The target was glutaredoxin from Corynebacterium, a small redox protein of the thioredoxin fold. Its binding site comprised one face of a helix, the strand running beside it, and a few residues nearby.

Target sequence: MKTVELMVRATCGSCERVAGQIAPVVKRHDARLVLVDVDGDEDLAAEYGDRVPVVVIDGDEFACWEVDNDDLEAELSN

The starting design was a 91-residue minibinder: NNGVKYKFTNLMTGIVLLWFIDDDGVLYLGSPEGIFVLFESEDDIDEFFEEVREYLENNEDFKKLSEEEKEETFERLEDFKEEVKKVLAAQ

All structures and binding effects described here were predicted by computation, and none was measured in a laboratory.

At the start, the binder's Tyr6, Phe20, Tyr28 and Phe36 lay along the target helix between Glu16 and Lys27, while its Phe8, Val16 and Leu18 gathered around Leu35 on the target strand. Backbone hydrogen bonds joined binder Gly14 to target Asp37 and binder Gly34 to target Leu33. Each round mutated the current lead, the best-ranked design so far, and was compared with it.

## Round 1: K7G

Replacing Lys7 with glycine in the binder's first strand gave a design that ranked better. The lysine had made no steady contact with the target, and the glycine only grazed target Glu16. Next door, binder Phe8 gained a contact with target Ala19, but the contacts offered no clear explanation for the improvement. K7G was carried forward.

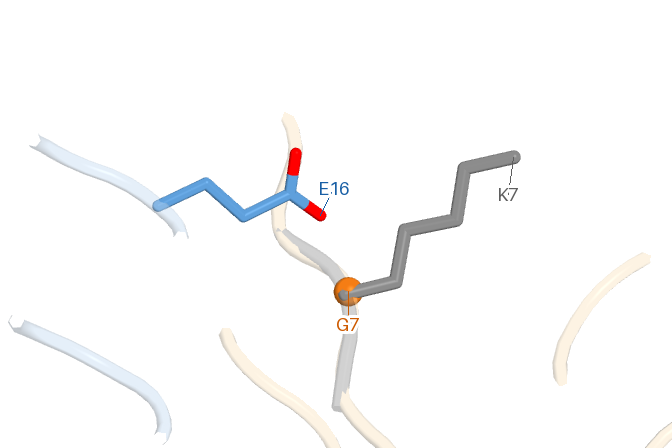
K7G near target Glu16, with the old side chain in gray, the new residue in orange and target residues in blue. Each close-up shows one of several predicted models, with close polar atoms joined by dashes; only those that persist from model to model count as bonds in the text.

## Round 2: F8I, N10R and Y28D

Together, F8I, N10R and Y28D ranked far worse, and the binder could not be placed reliably on the target. In the current lead, Phe8 lay against target Cys15, Glu16, Ala19 and Leu35, while Asn10 and Tyr28 hydrogen-bonded to target Asp37 and Lys27, respectively. Removing aromatic rings from both ends of the interface may have cost too much packing, though no single mutation could be blamed. None was kept.

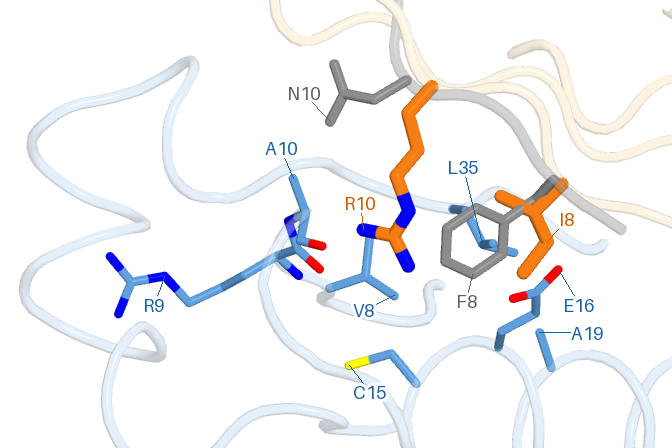
F8I and N10R, with target residues including Ala10, Cys15, Glu16 and Leu35.

## Round 3: T13P

T13P, in the loop after the binder's first strand, made a far poorer predicted binder and was dropped. Thr13 had had no steady partner, and the proline only brushed target Asp37, Asp39 and Gly40. Binder Asn10 reached target Ala10, but Gly14 lost its backbone pairing with target Asp37. Proline restricts backbone geometry, and with these neighbours it may have held the loop in an awkward shape.

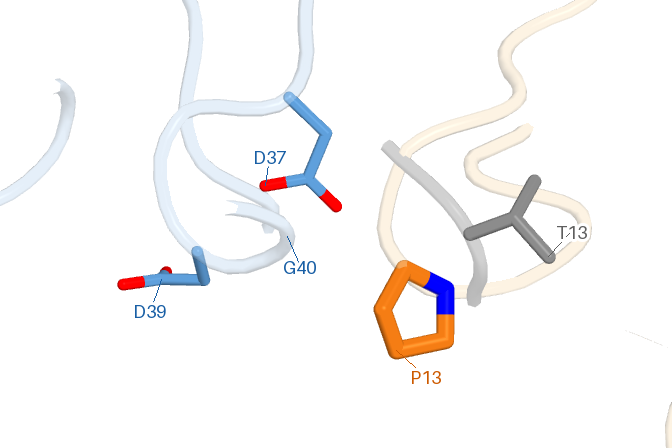
T13P beside target Asp37, Asp39 and Gly40.

## Round 4: F8M, N10Q and T13P

Predicted affinity was higher when F8M, N10Q and T13P came together, and this variant became the current lead. The flexible Met8 kept the phenylalanine's contacts with target Cys15, Glu16 and Leu35, though not Ala19. Gln10, one methylene longer than asparagine, still hydrogen-bonded to target Asp37 and also touched Ala10. Pro13 now rested against target Asp39, and binder Gly14 exchanged its backbone pairing with target Asp37 for a different hydrogen bond to that residue.

The proline that ranked poorly alone was thus accommodated here, perhaps because the new side chains let the loop settle differently. The gain belonged to the combination, illustrating how a mutation's effect can depend on its surroundings.

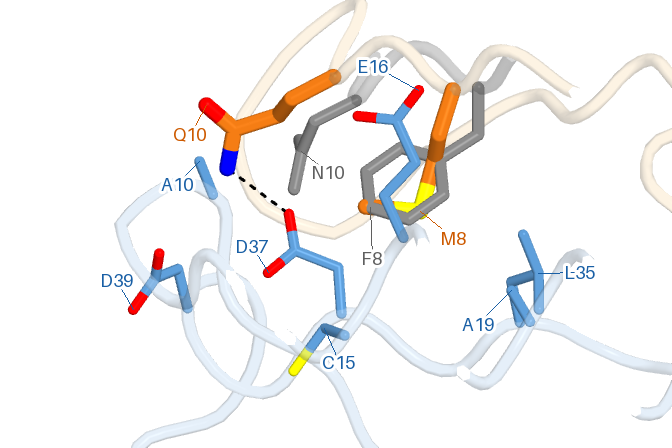
F8M and N10Q, with target residues including Cys15, Glu16, Leu35 and Asp37.

## Round 5: E33R

The loop mutation E33R was expected to hurt binding and was not retained. Both the old and new residues made a backbone hydrogen bond with target Arg32, but the binder shifted. Its Phe20 and Ile35 gained contacts, while Tyr6, Met8 and Pro13 parted from target Gly20, Leu35 and Asp39, respectively. Placing a positive charge near the target's arginine may have prompted the move.

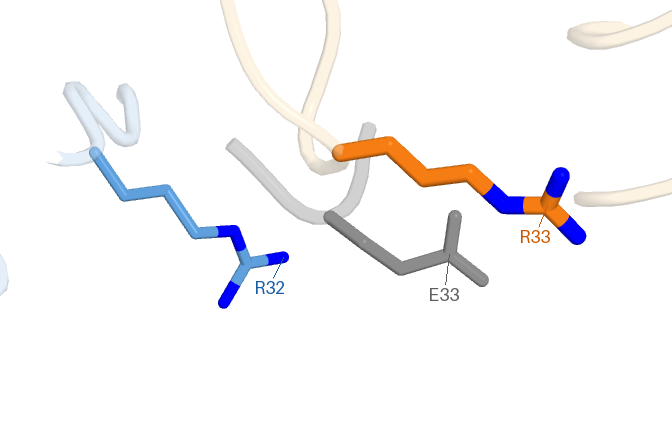
E33R beside target Arg32.

## Round 6: F20M

F20M, in the binder's second strand, ranked worse. The phenylalanine ring had covered Ala23, Pro24 and Lys27 on the target helix, whereas methionine met only target Gly20. The binder moved, and its Met8 lost touch with target Cys15 and Leu35. A broad, nonpolar ring seemed to suit this patch better than a slender chain, and Phe20 stayed.

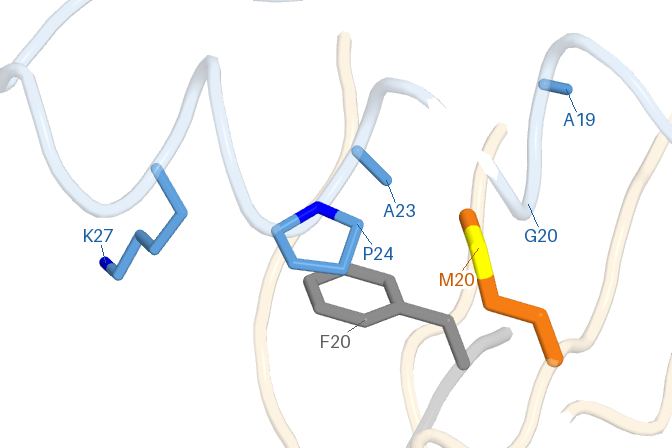
F20M with target Ala19, Gly20, Ala23, Pro24 and Lys27.

## Round 7: Y6F

With Y6F in the first strand, predicted affinity was far lower. Tyr6 had lain across target Glu16, Arg17 and Gly20, and phenylalanine traded the Arg17 contact for Ala19. Binder Met8 also lost its contact with target Cys15 and its backbone hydrogen bond to Glu16, and Pro13 left target Asp39. Although no hydrogen bond was seen for the tyrosine hydroxyl, it may have helped position the ring beside the charged target residues. Tyr6 was retained.

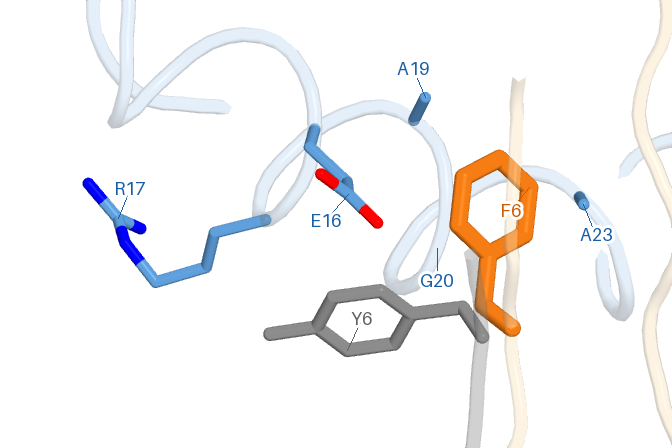
Y6F with target Glu16, Arg17, Ala19, Gly20 and Ala23.

## Round 8: P13N

Changing the binder's loop through P13N produced a far poorer predicted binder. Proline had leaned on target Asp39, but asparagine found no lasting partner. Binder Gly14 lost its hydrogen bond to target Asp37, and Met8 and Val16 lost contact with target Leu35 and Val8, respectively. Alongside Met8 and Gln10, the rigid proline appeared to support the loop, and it remained in the current lead.

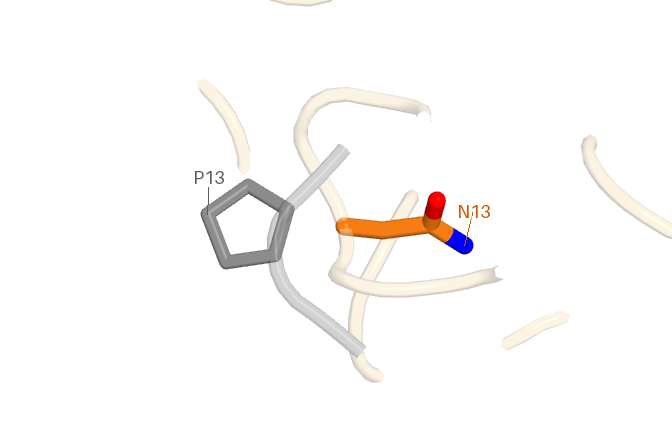
P13N, with the old binder laid onto the new pose and no target residue close enough to draw.

## Round 9: V26E

V26E, in the binder's third strand, ranked far better and was carried forward. Neither valine nor glutamate made steady contact with the target, and the only other change was that binder Gln10 no longer touched target Ala10. The contacts did not explain so large a gain. An effect on the binder's own fold or charge distribution was possible, but untested.

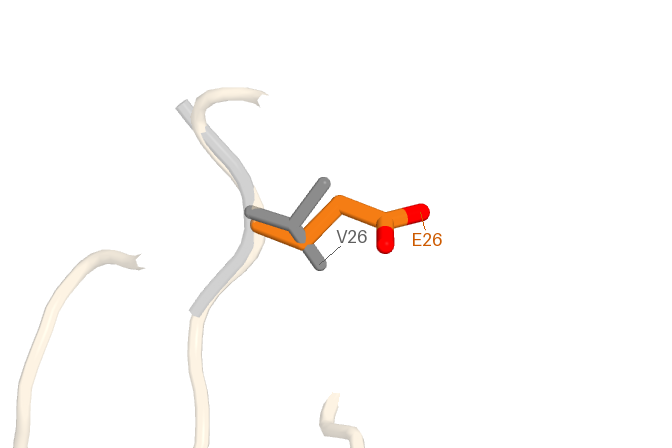
V26E, with no target residue near enough to be shown.

## Round 10: F20H, D23N and E33F

The combination of F20H, D23N and E33F was expected to hurt greatly and was set aside. The more polar His20 gave up the phenylalanine's patch on target Ala23, Pro24 and Lys27, instead touching Gly20 and hydrogen-bonding to its backbone. Neutral Asn23 lost the salt bridge that binder Asp23 had formed with target Arg28, and Phe33 merely skimmed target Val34. The whole binder shifted, loosening contacts at its Met8 and Gln10. Lost packing and lost charge pairing were both plausible causes, but could not be separated.

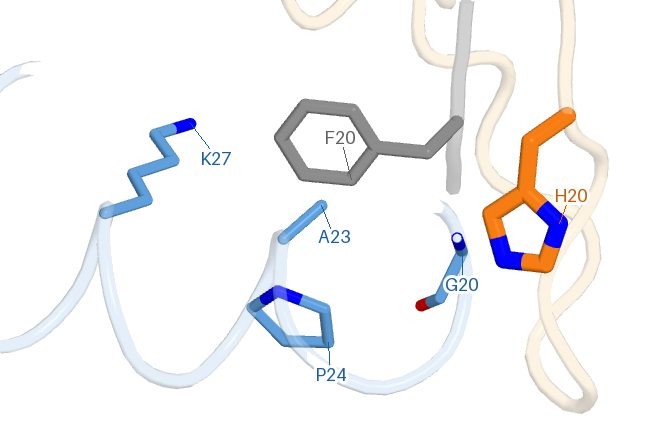
F20H with target Gly20, Ala23, Pro24 and Lys27.

## Round 11: D43E

D43E, in the binder's first helix, left predicted affinity about the same. Neither residue engaged the target, and the mutation preserved the negative charge while adding only a methylene, which probably explained the lack of effect. The current lead kept Asp43.

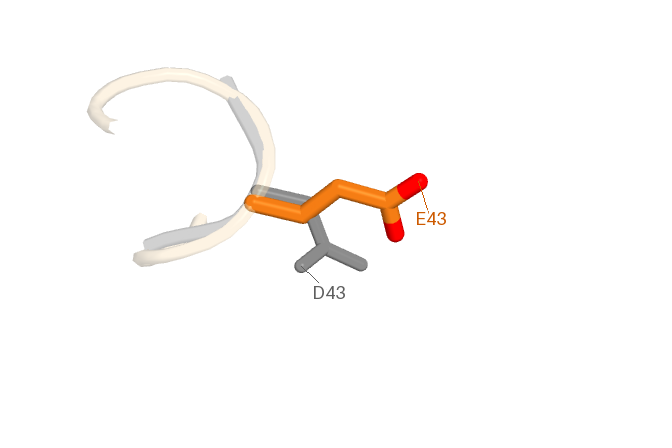
D43E, with no target residue within drawing distance.

## Round 12: P13N, V16K and Y28E

A variant carrying P13N, V16K and Y28E ranked far worse, with no dependable model of the complex. In the current lead, Pro13 met target Asp39, Val16 met Leu35 and Asp37, and Tyr28 met Lys27. Lysine near an aspartate and glutamate near a lysine might look complementary, but burying charges is costly and may not repay lost packing. Since P13N alone had already ranked far worse, the role of the charges remained uncertain. The variant was discarded.

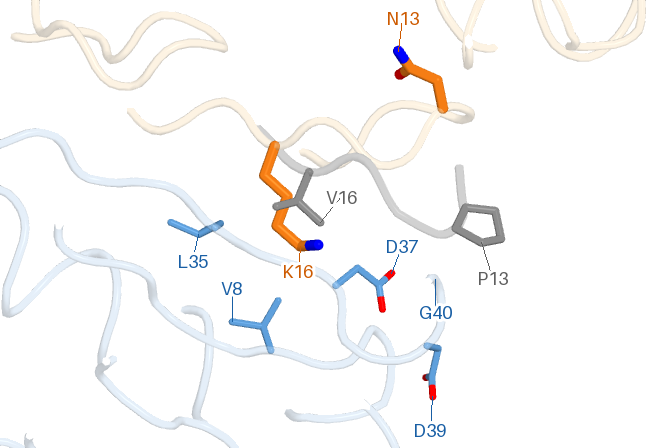
V16K and P13N with target Val8, Leu35, Asp37, Asp39 and Gly40.

## Round 13: I35K

I35K, in the fourth strand, was expected neither to help nor to hurt appreciably. Binder Ile35 had rested against target Arg32, while lysine made no steady contact. That packing therefore seemed dispensable, as contact with a flexible surface side chain often is. The current lead was unchanged.

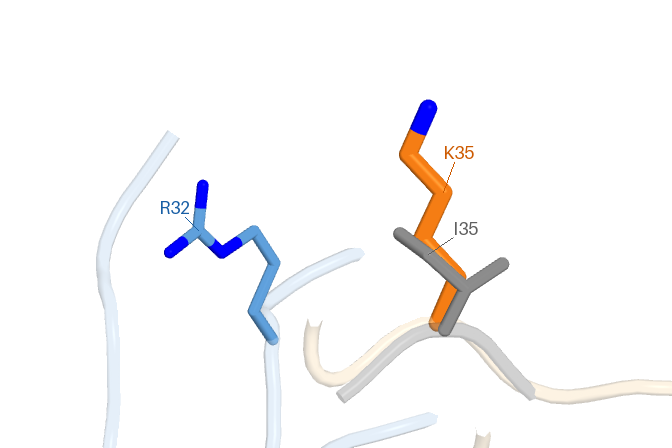
I35K near target Arg32.

## Round 14: G30L

G30L, in the third strand, gave a better predicted binder and became part of the current lead. Glycine, lacking a side chain, had not reached the target, whereas leucine settled against target Leu33 and Leu35. Binder Gly34 lost its backbone pairing with target Leu33, so the added hydrophobic packing apparently outweighed that hydrogen bond.

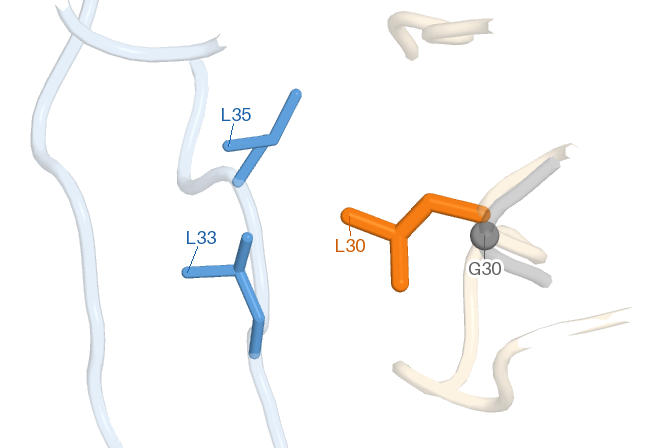
G30L with target Leu33 and Leu35.

## Round 15: L30I

The design with L30I ranked about the same. Isoleucine, which branches closer to the backbone, touched target Leu33 but no longer Leu35. The backbone bond between binder Gly34 and target Leu33 returned, while binder Phe20 lost contact with target Lys27. These changes may have balanced out, suggesting that either aliphatic side chain could serve here. Leu30 was kept.

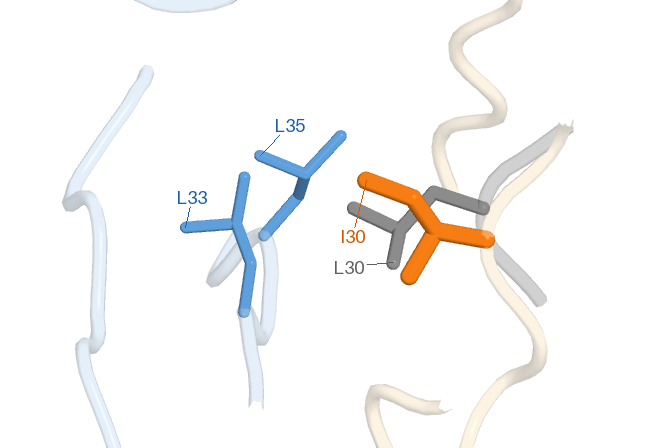
L30I with target Leu33 and Leu35.

## Round 16: G7K

Restoring the original lysine through G7K made no clear difference to predicted affinity. Both residues only grazed target Glu16. Binder Met8 gained a contact with target Val8 and a backbone hydrogen bond to Glu16, and Phe36 reached target Ala23, yet the ranking did not follow. Glycine's advantage in round 1 thus seemed to depend on the surrounding sequence. Gly7 stayed in place.

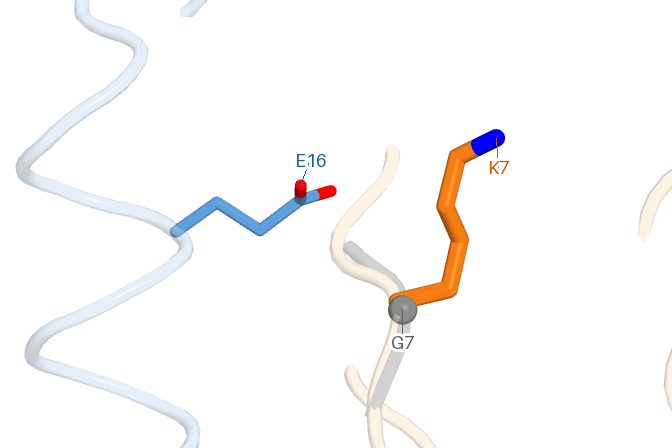
G7K near target Glu16.

## Round 17: Y28G, L30R and F36I

Predicted affinity was far lower with Y28G, L30R and F36I, and no bound arrangement could be modelled with confidence. The binder's Tyr28, Leu30 and Phe36 had together covered target Val26, Lys27, Leu33 and Leu35. The mutations stripped away aromatic surface and placed a charge opposite the target's leucines, probably disrupting this largely nonpolar cluster. Their individual effects were unresolved, and none was adopted.

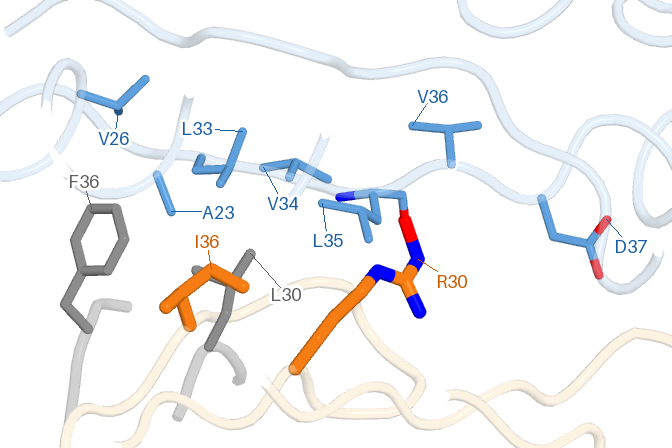
F36I and L30R, with target residues including Ala23, Val26, Leu33 and Leu35.

## Round 18: D23E

The loop mutation D23E ranked roughly level with the current lead and was not taken up. Glutamate formed a salt bridge with target Arg28, just as aspartate had. The negative charge seemed sufficient to maintain this pairing at either side-chain length.

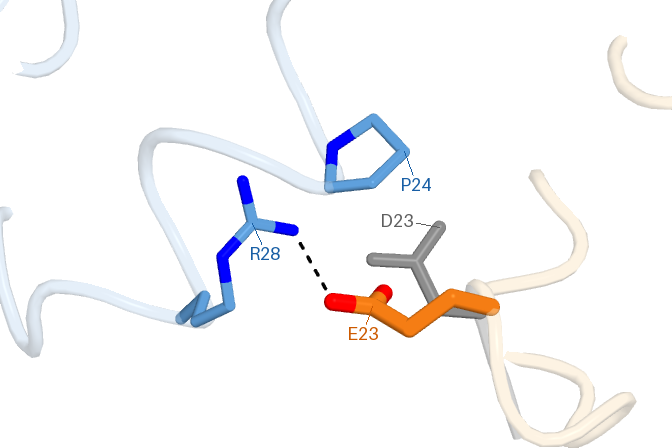
D23E with target Pro24 and Arg28.

## The final design and what the predictions favored

The best design overall came from round 14 and carried K7G, F8M, N10Q, T13P, V26E and G30L. It ranked far better than the start, and its interface was predicted with confidence.

Final sequence: NNGVKYGMTQLMPGIVLLWFIDDDGELYLLSPEGIFVLFESEDDIDEFFEEVREYLENNEDFKKLSEEEKEETFERLEDFKEEVKKVLAAQ

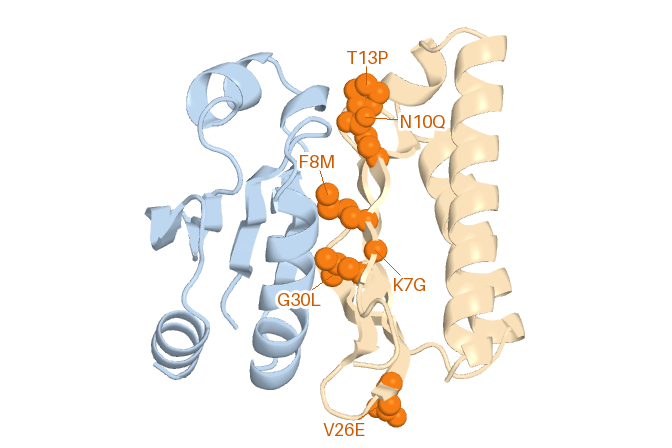
The final complex, with the target in pale blue, the binder in pale orange and side chains that differ from the start as orange spheres.

The predictions favored a largely nonpolar binder surface spanning the target's helix and strand. Aliphatic residues at binder positions 16, 18 and 30 covered the patch around target Leu33 and Leu35, with leucine or isoleucine serving at 30. The aromatic Phe20, Tyr28 and Phe36 covered the target helix around Lys27, and Tyr6 was strongly preferred to phenylalanine beside target Glu16 and Arg17. Of these positions, only 6, 20 and 30 were mutated individually.

At one edge, the favored arrangement combined binder Met8 against target Cys15 and Glu16, Gln10 hydrogen-bonding to target Asp37 and Asp39, and a loop of Pro13 and Gly14 against those same aspartates. At the other, the binder's acidic Asp22 and Asp23 paired with target Lys27 and Arg28, and glutamate did about as well at 23. Binder Glu26 was strongly favored over valine despite making no steady contact.

The predictions argued against replacing the binder's Phe20 with methionine, putting arginine at position 33 near target Arg32, or combining mutations that exchanged packing residues for charged ones. They also favored treating Met8, Gln10 and Pro13 as a set, since introducing the proline alone and replacing it with asparagine within that set were both expected to hurt greatly.